Swapping side chains in a minibinder against a Bacillaceae transposase

The target is a transposase family protein from Bacillaceae, or possibly one domain of it.

Target sequence: MRETLKQLDSRLNVVYIIHHSQLLELVVFLESKSSKCPECNDYTSKRHSAYMRKIFDLPFQNKAVILHVKSYKWFCENDTCKRKIFTERLPWIDCHRRTKRLEEALRTIVFSTSAVQAEHVCRSLKMPVSHDTLLRLVYRTSLLRRESPFHRYR

Starting binder sequence: MSDIEIAEKGIKFLEKALDYNIDYYEEDDDIEDEAFSFDNMIALMDFVMENLKSKDDYDDDDDYSEDNKEFMKLLAKIFLQYIKKKKKKQ

Computed backbone of the complex, before any changes:
């Protein structure tokens, strides 16, 4: 499991692994000594605060995976920048709640079958998402491609 | 002060901070192996105390308060399982 997380971000260190019957919960620290402001691109080492993010990832060994990631907010130290405080940017996270790799897998499944069958497949693969979440994925993708979101109801 | 007493105090602090009575009965949870250490529990508790300290003065464009609460509940479970494992070894 530790190697799988290093593929997401080499700064991730696993602190705890909690085994449930169908689920793995991991407590993970993001080692950040500095961060780049998204507005001015200047680096800072001055942390404002830390917080936990709950992120779903791809299943591991037939268990769903939840990551509890300790992340930081930083002070922008550039006096000419309008940004005062910024959140650590994690390029491997999509929509705040899922890793991009999980999101990509869900999209692949949703576009390969009906939304009802996609829900069954996701549950069997230990990627439990609601039918409504899958429909929202189709709707969001249809808006980006300018397609009808109702095509999937057949 | 013993590790168990520190863990019990940690649970009590988390219950007060959450305004929530933690259910001490968890049948199926198991904390694996080398990550299960007292030093790591203390580091996590230090994180919780730091997070509570700095939250009041923050611009909250990105609100993770529910994720923090879920983690505090998980941390209380970690302390509880530590106590259970220590008592069973006796």
């Amino acid at each position: 499991m530790r190697e799988t997380l290093k593929q997401l971000d080499s700064r991730l260190n696993v602190v705890y692994i909690i085994h449930h019957s169908q689920l793995l919960e991991l407590v993970v620290f993001l080692e950040s000594k500095s961060s780049k402001c998204p507005e001015c691109n200047d680096y800072t080492s001055k942390r404002h605060s830390a917080y936990m993010r709950k992120i779903f990832d791809l299943p591991f060994q037939n268990k769903a995976v939840i990551l509890h990631v300790k992340s930081y907010k930083w002070f922008c130290e550039n006096d000419t920048c309008k940004r005062k405080i910024f959140t650590e940017r994690l390029p491997w996270i999509d929509c705040h709640r899922r890793t991009k790799r999980l999101e990509e897998a869900l999209r692949t499944i949703v576009f390969s079958t009906s939304a009802v069958q996609a829900e069954h497949v996701c549950r069997s693969l230990k990627m439990p998402v609601s039918h409504d979440t899958l429909l929202r994925l189709v709707y969001r993708t249809s808006l980006l491609r300018r397609e009808s979101p109702f095509h999937r109801y057949r | 002060m013993s590790d168990i007493e520190i863990a019990e105090k940690g649970i009590k602090f988390l219950e007060k901070a959450l305004d929530y009575n933690i259910d001490y009965y968890e049948e199926d949870d198991d904390i694996e192996d080398e990550a299960f250490s007292f030093d790591n529990m203390i580091a996590l508790m230090d994180f919780v105390m730091e997070n509570l300290k700095s939250k009041d003065d923050y611009d909250d464009d990105d609100d993770y308060s529910e994720d923090n609460k879920e983690f505090m509940k998980l941390l209380a479970k970690i302390f509880l399982q530590y106590i259970k494992k220590k008592k069973k070894k006796q």

Nothing here is measured in an experiment; structures and binding effects alike are computed predictions.

The first trial makes the swap Asp29Ile in a binder loop, where the aspartate rests against target His20 and hydrogen-bonds to it. In this binder, the swap is predicted to boost binding. Ile29 lies against target Ile18 instead, and binder Asp30 gains contact with target His19. Pairing two nonpolar side chains may be worth more here than the lost hydrogen bond. This variant becomes the working design, on which the next swap is made.

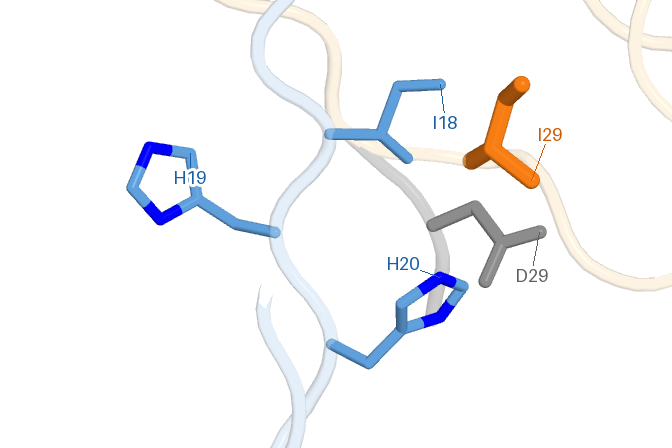
Asp29Ile, with the old side chain in gray, the new one in orange, and target Ile18, His19 and His20 in blue. Dashes in these pictures mark polar contacts in a single prediction; the text counts only contacts that most of the models share.

Next is Ile78Leu in the binder's third helix, where the isoleucine touches target Tyr16 and Ile18. With this swap, predicted binding stays about where it was. Leucine reaches the same residues, which suggests that the patch accepts either branching pattern in a nonpolar side chain of this size. The working design keeps Ile78.

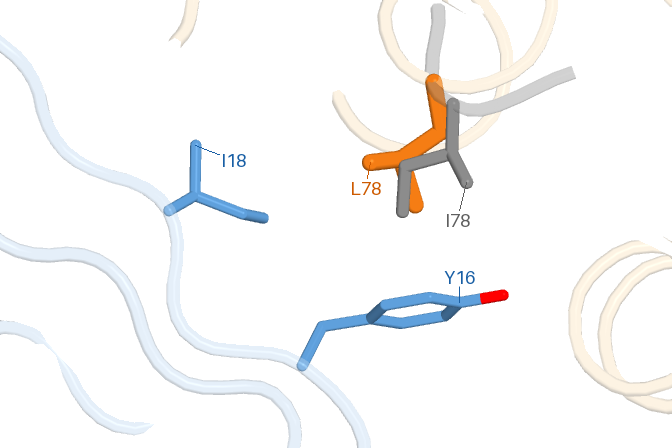
Ile78Leu beside target Tyr16 and Ile18.

In Asp56His/Asn68Trp/Leu74His, binder Asp56 has no lasting partner, Asn68 touches target Tyr51 and hydrogen-bonds to the Met52 backbone, and binder Leu74 lies against target Ile18, Glu25 and His68. Predicted engagement of the target wanes sharply, and the variant is dropped. It cannot be placed reliably on the target, so there are no new contacts to read. Tryptophan may crowd the site, or histidine may be too polar, but the effects cannot be separated.

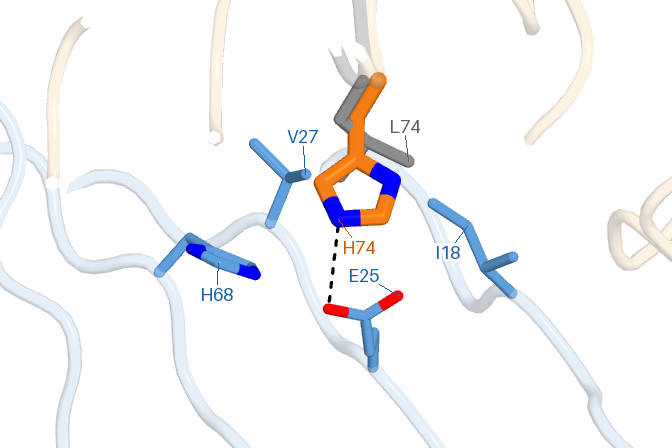
Leu74His with target Ile18, Glu25, Val27 and His68.

Leu44Met changes a residue in the binder's second helix that touches target Tyr16, Val27 and Phe29. The swap boosts computed binding and joins the working design. Methionine keeps those partners and adds target Val15, perhaps because its longer, flexible chain follows the strand surface more closely. Binder Asn40 gains a hydrogen bond to the target's Val15 backbone, and binder Ala43 and Glu50 meet target Phe29 and Ala50, respectively. Hydrogen bonds to target Tyr16 and the contact made by binder Ile29 are lost.

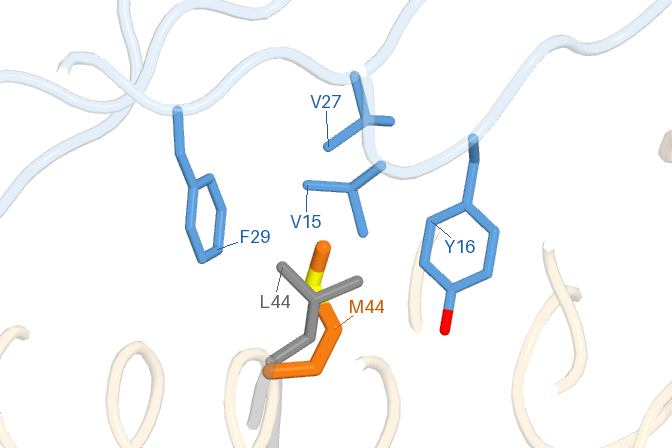
Leu44Met among target Val15, Tyr16, Val27 and Phe29.

Ser54Arg replaces a second-helix serine that only grazes target His48. When it comes to this swap, modelled binding gets worse. Arginine settles against target Ser49, while the contacts just gained by binder Asn40, Ala43 and Glu50 disappear. Fitting the long side chain may shift the helix in this setting. The working design is unchanged.

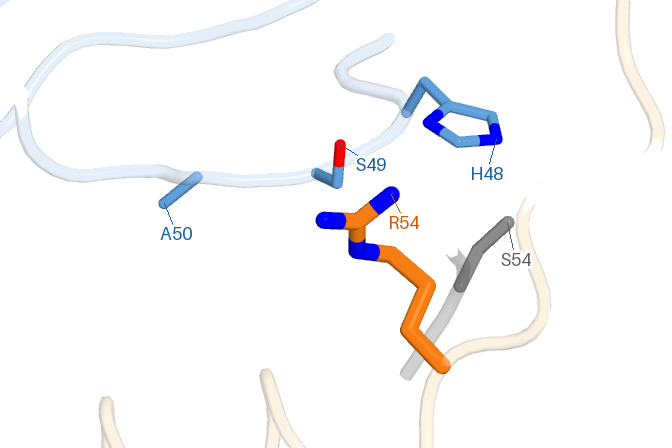
Ser54Arg near target His48, Ser49 and Ala50.

Glu50Asp/Asn51Val alters neighbors on the same helix. Binder Glu50 touches target Ala50 and forms a salt bridge with target Lys70, while binder Asn51 hydrogen-bonds to the backbone of that alanine. Predicted engagement persists essentially unchanged. The shorter aspartate loses the bridge, and valine trades the hydrogen bond for nonpolar contact. Binder Ser54 now bonds to the target's Ala50 backbone, which may compensate. Neither swap is kept.

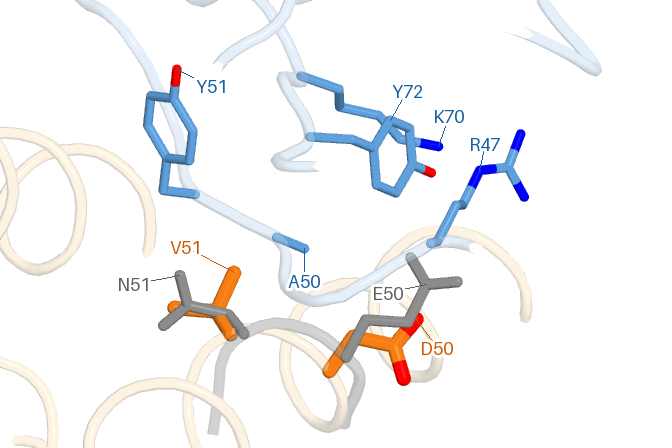
Glu50Asp/Asn51Val with target Arg47, Ala50, Tyr51, Lys70 and Tyr72.

Asp62Leu/Asp67Leu replaces two binder acids. Asp62, in a loop, pairs with target Arg89. Asp67, in the third helix, pairs with target Arg97 and also touches target Lys54, hydrogen-bonding to its backbone. Together the swaps greatly reduce predicted binding and are discarded. No trustworthy bound arrangement emerges. Leucine side chains can form neither salt bridges nor hydrogen bonds, a plausible cause, though either position could be responsible.

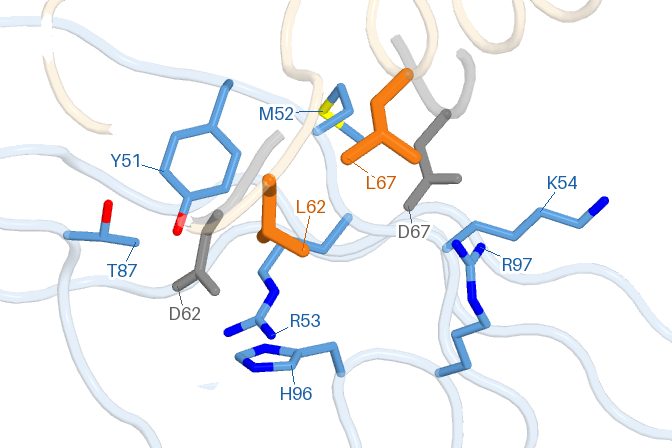
Asp62Leu/Asp67Leu with target residues including Arg53, Lys54, Thr87 and Arg97.

Glu32Asp/Asp67Asn revisits binder Asp67 along with loop residue Glu32, which lies against target Ile17 and His19, bonding backbone to backbone with the former and hydrogen-bonding to the latter. For this pair, computed binding gets much worse. Asp32 holds no stable contact, and Asn67 merely brushes target Met52 and Lys54. Shortening one acid and neutralizing another look like mild changes, but reach, charge or both seem to matter. The working design keeps both original residues.

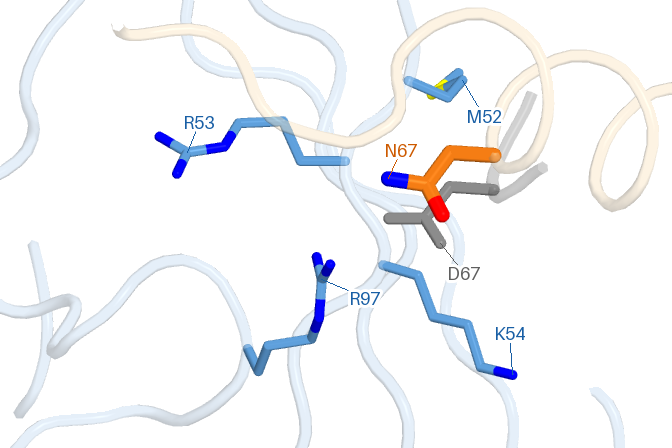
Asp67Asn near target Met52, Arg53, Lys54 and Arg97.

Phe71Trp enlarges a third-helix ring that sits against target Val27, Met52 and His68. Engagement of the target is predicted to wane, so Phe71 stays. Tryptophan retains the methionine and histidine contacts but loses target Val27, and some second-helix contacts also go. The larger ring probably cannot seat itself as phenylalanine does.

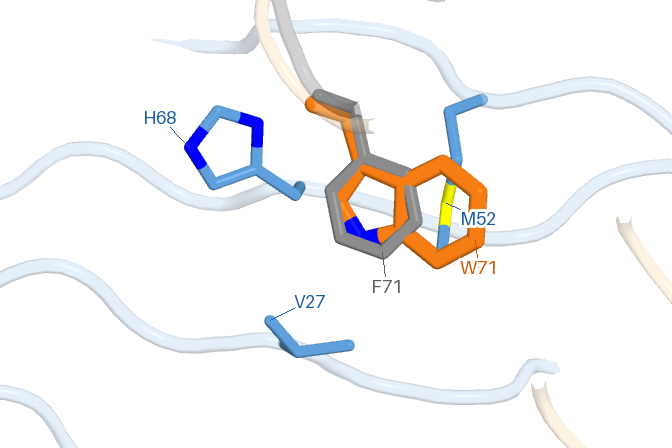
Phe71Trp beside target Val27, Met52 and His68.

Phe47Ile/Asp67Ser again replaces the partner of target Lys54 and Arg97, together with a second-helix ring that covers target Ala50, Tyr51, Met52 and Lys70. In this binder, the pair reduces modelled binding and is set aside. Ile47 keeps the ring's partners and adds target Phe29, whereas Ser67 gives up the salt bridge and backbone bond and touches target Arg53. Those polar losses are a plausible cause, but the trial does not isolate them.

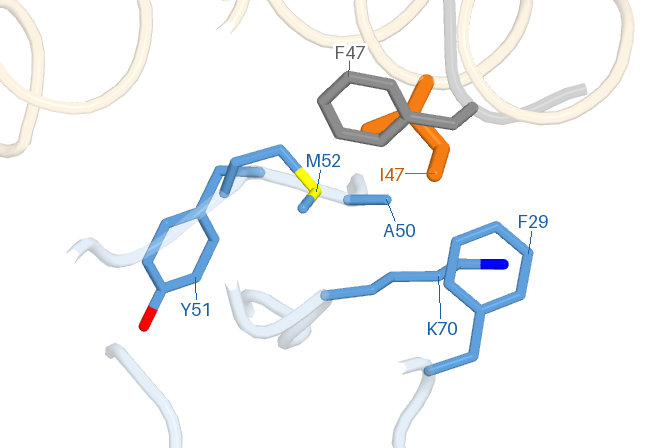
Phe47Ile with target Phe29, Ala50, Tyr51, Met52 and Lys70.

In Met41Leu/Glu70Tyr, the second-helix methionine only skims target Tyr16. The third-helix glutamate forms a salt bridge with target Lys54 but sits near the like charge of target Glu25. Here predicted binding stays roughly where it was. Leu41 remains marginal, while Tyr70 hydrogen-bonds to target Glu25 and also lies against target Lys54 and His68. Relief from repulsion may offset the lost bridge. The swaps are not carried forward.

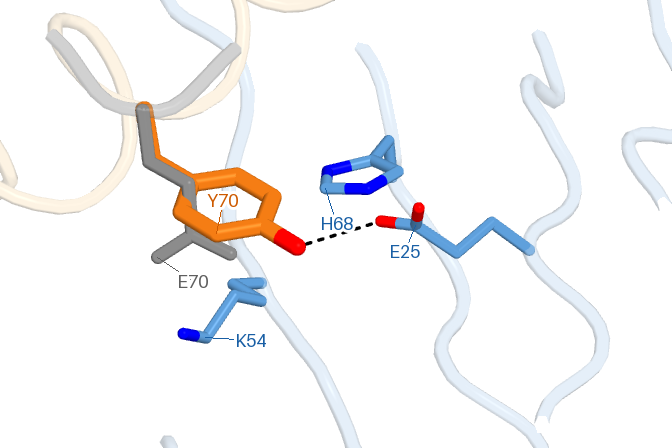
Glu70Tyr among target Glu25, Lys54 and His68.

Asp30Glu/Glu32Ala/Phe71Trp combines the larger ring at binder position 71 with changes to the loop acids, whose backbones bond to target His19 and Ile17, respectively. Both acids also touch that histidine. Computed engagement falls steeply, and the variant is dropped. The backbone bonds survive, but the other contacts these positions make with target His19 vanish, and Trp71 misses target His68. Because Phe71Trp alone costs less, the loop swaps probably add to the damage.

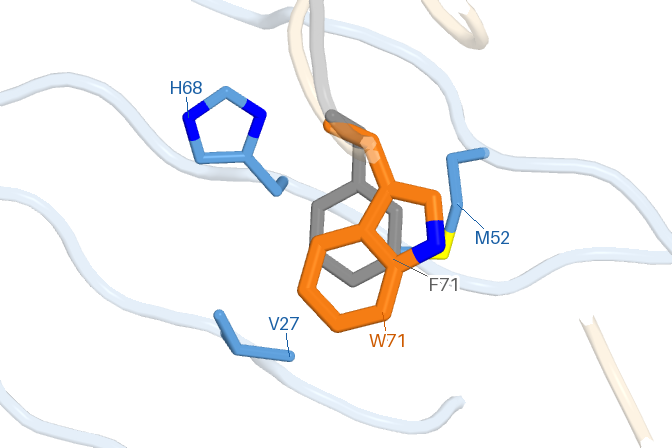
Phe71Trp with target Val27, Met52 and His68.

Phe71Leu puts a smaller side chain where the binder's ring meets target Val27, Met52 and His68. The swap is predicted to reduce binding and is not kept. Like the lone tryptophan swap, it loses target Val27. With both a larger and a smaller replacement faring worse, the site appears to select for phenylalanine's shape.

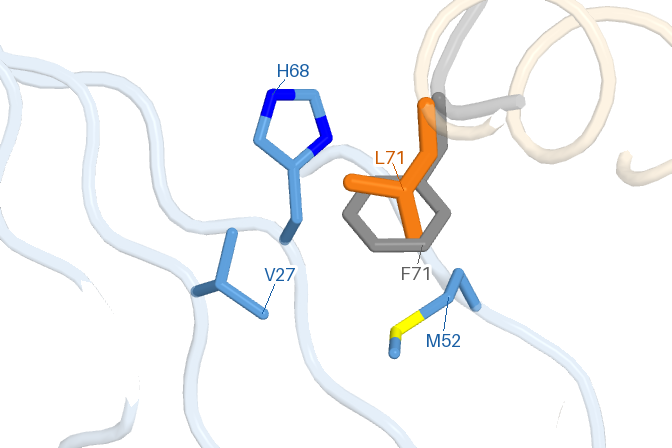
Phe71Leu beside target Val27, Met52 and His68.

Glu32Ala/Phe47Leu changes the loop glutamate at target Ile17 and His19 and the ring over target Ala50, Tyr51, Met52 and Lys70. With these swaps, modelled binding gets far worse, and the working design stands. Ala32 keeps only its backbone bond, and Leu47 reaches only target Met52 and Lys70. Either loss could matter, although every variant that replaces binder Glu32 shows a large predicted drop.

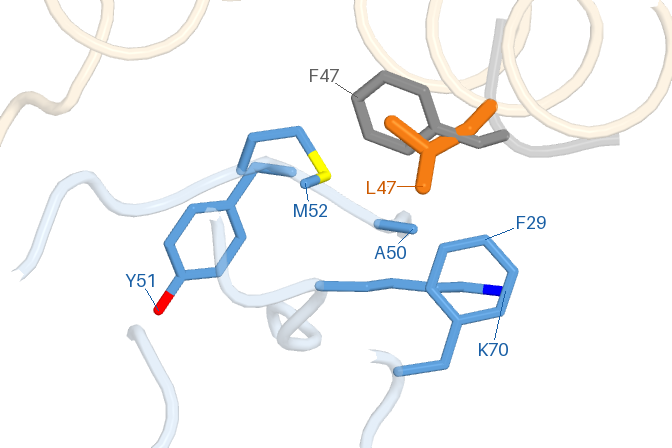
Phe47Leu with target Phe29, Ala50, Tyr51, Met52 and Lys70.

Ile31Val/Ala43Leu/Tyr64Phe spans the interface. Binder loop residue Ile31 lightly brushes target Tyr16, Ile17 and Ile18, and binder Ala43 touches target Phe29. Tyr64, in the binder's third helix, meets target Tyr51, Arg53 and His96, hydrogen-bonding to the arginine. Predicted engagement intensifies, and all three swaps enter the working design. Val31 stays peripheral, Leu43 adds target Val15, and Phe64 loses the hydrogen bond and exchanges target His96 for Thr87. Fuller nonpolar coverage may explain the gain, but no single swap can claim it.

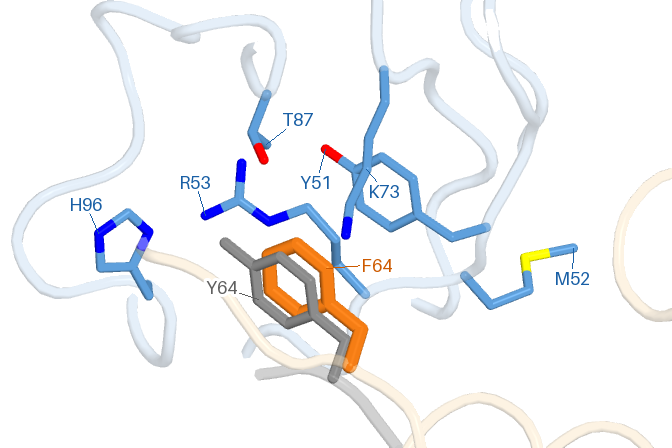
Tyr64Phe with target residues including Tyr51, Arg53, Thr87 and His96.

Phe36Leu/Ser54Arg changes a binder loop residue with no regular target partner and the serine that now grazes target His48 and Ser49. In this binder, the pair boosts predicted binding and is kept. Leu36 still has no regular partner, but Arg54 hydrogen-bonds to the target's His48 backbone and lies against that histidine and target Phe75. Binder Glu50 also gains a salt bridge to target Lys70. Arginine alone fares worse in the earlier trial, so its value may depend on Leu36 or on the swaps adopted in between.

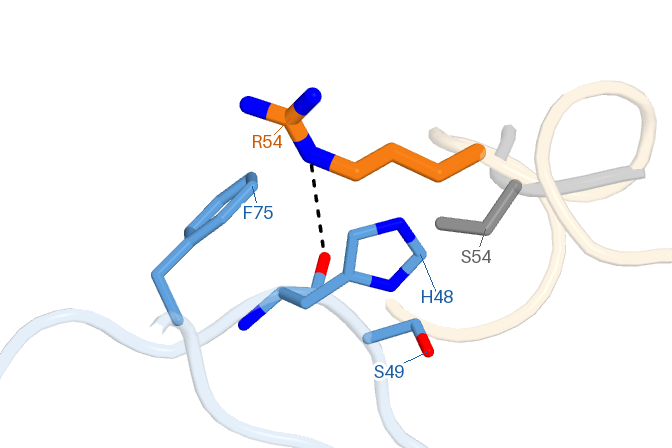
Ser54Arg near target His48, Ser49 and Phe75.

This working design is the best overall, with a confidently modelled interface and predicted binding far better than at the start. It carries Asp29Ile/Ile31Val/Phe36Leu/Ala43Leu/Leu44Met/Ser54Arg/Tyr64Phe.

Final binder sequence: MSDIEIAEKGIKFLEKALDYNIDYYEEDIDVEDEALSFDNMILMMDFVMENLKRKDDYDDDDDFSEDNKEFMKLLAKIFLQYIKKKKKKQ

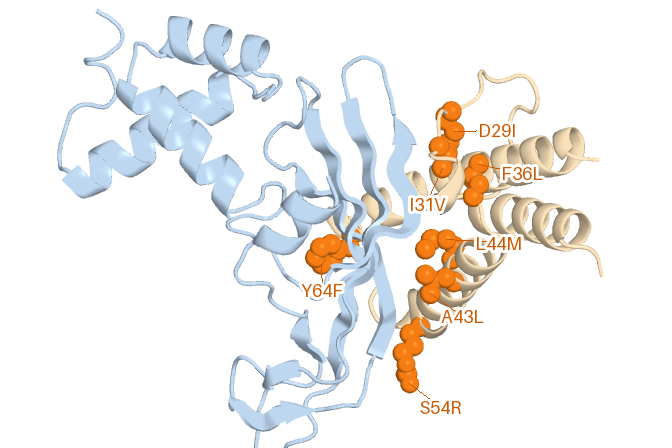
The whole final complex, with the target in pale blue, the binder in pale orange and side chains that differ from the start as orange spheres.

The predictions favor a binder that covers the target's strands with well-fitted nonpolar side chains. Binder Met44, with Leu43 beside it, suits the patch formed by target Val15, Tyr16, Val27 and Phe29. Binder Phe47 and Phe71 both meet target Met52, and position 71 prefers phenylalanine to either tryptophan or leucine. Position 78 accepts isoleucine or leucine, and position 64 accommodates a ring against target Tyr51 and Arg53. Isoleucine is favored over aspartate at binder position 29, although its contact does not persist in the final model.

Around this core, the predictions favor keeping the polar anchors: the binder loop's backbone bonds to target Ile17 and His19, binder Glu32 against that histidine, and binder Asp67 at target Lys54 and Arg97. Shortening Glu32 or removing the charge of Asp67 is best avoided, as is replacing Asn68 and Leu74 together, though this evidence, like that for Phe47, comes only from combined swaps. Binder positions 41, 50, 51 and 70 appear more forgiving. Arginine at position 54 is favored only in the setting where it reaches target His48 and Phe75.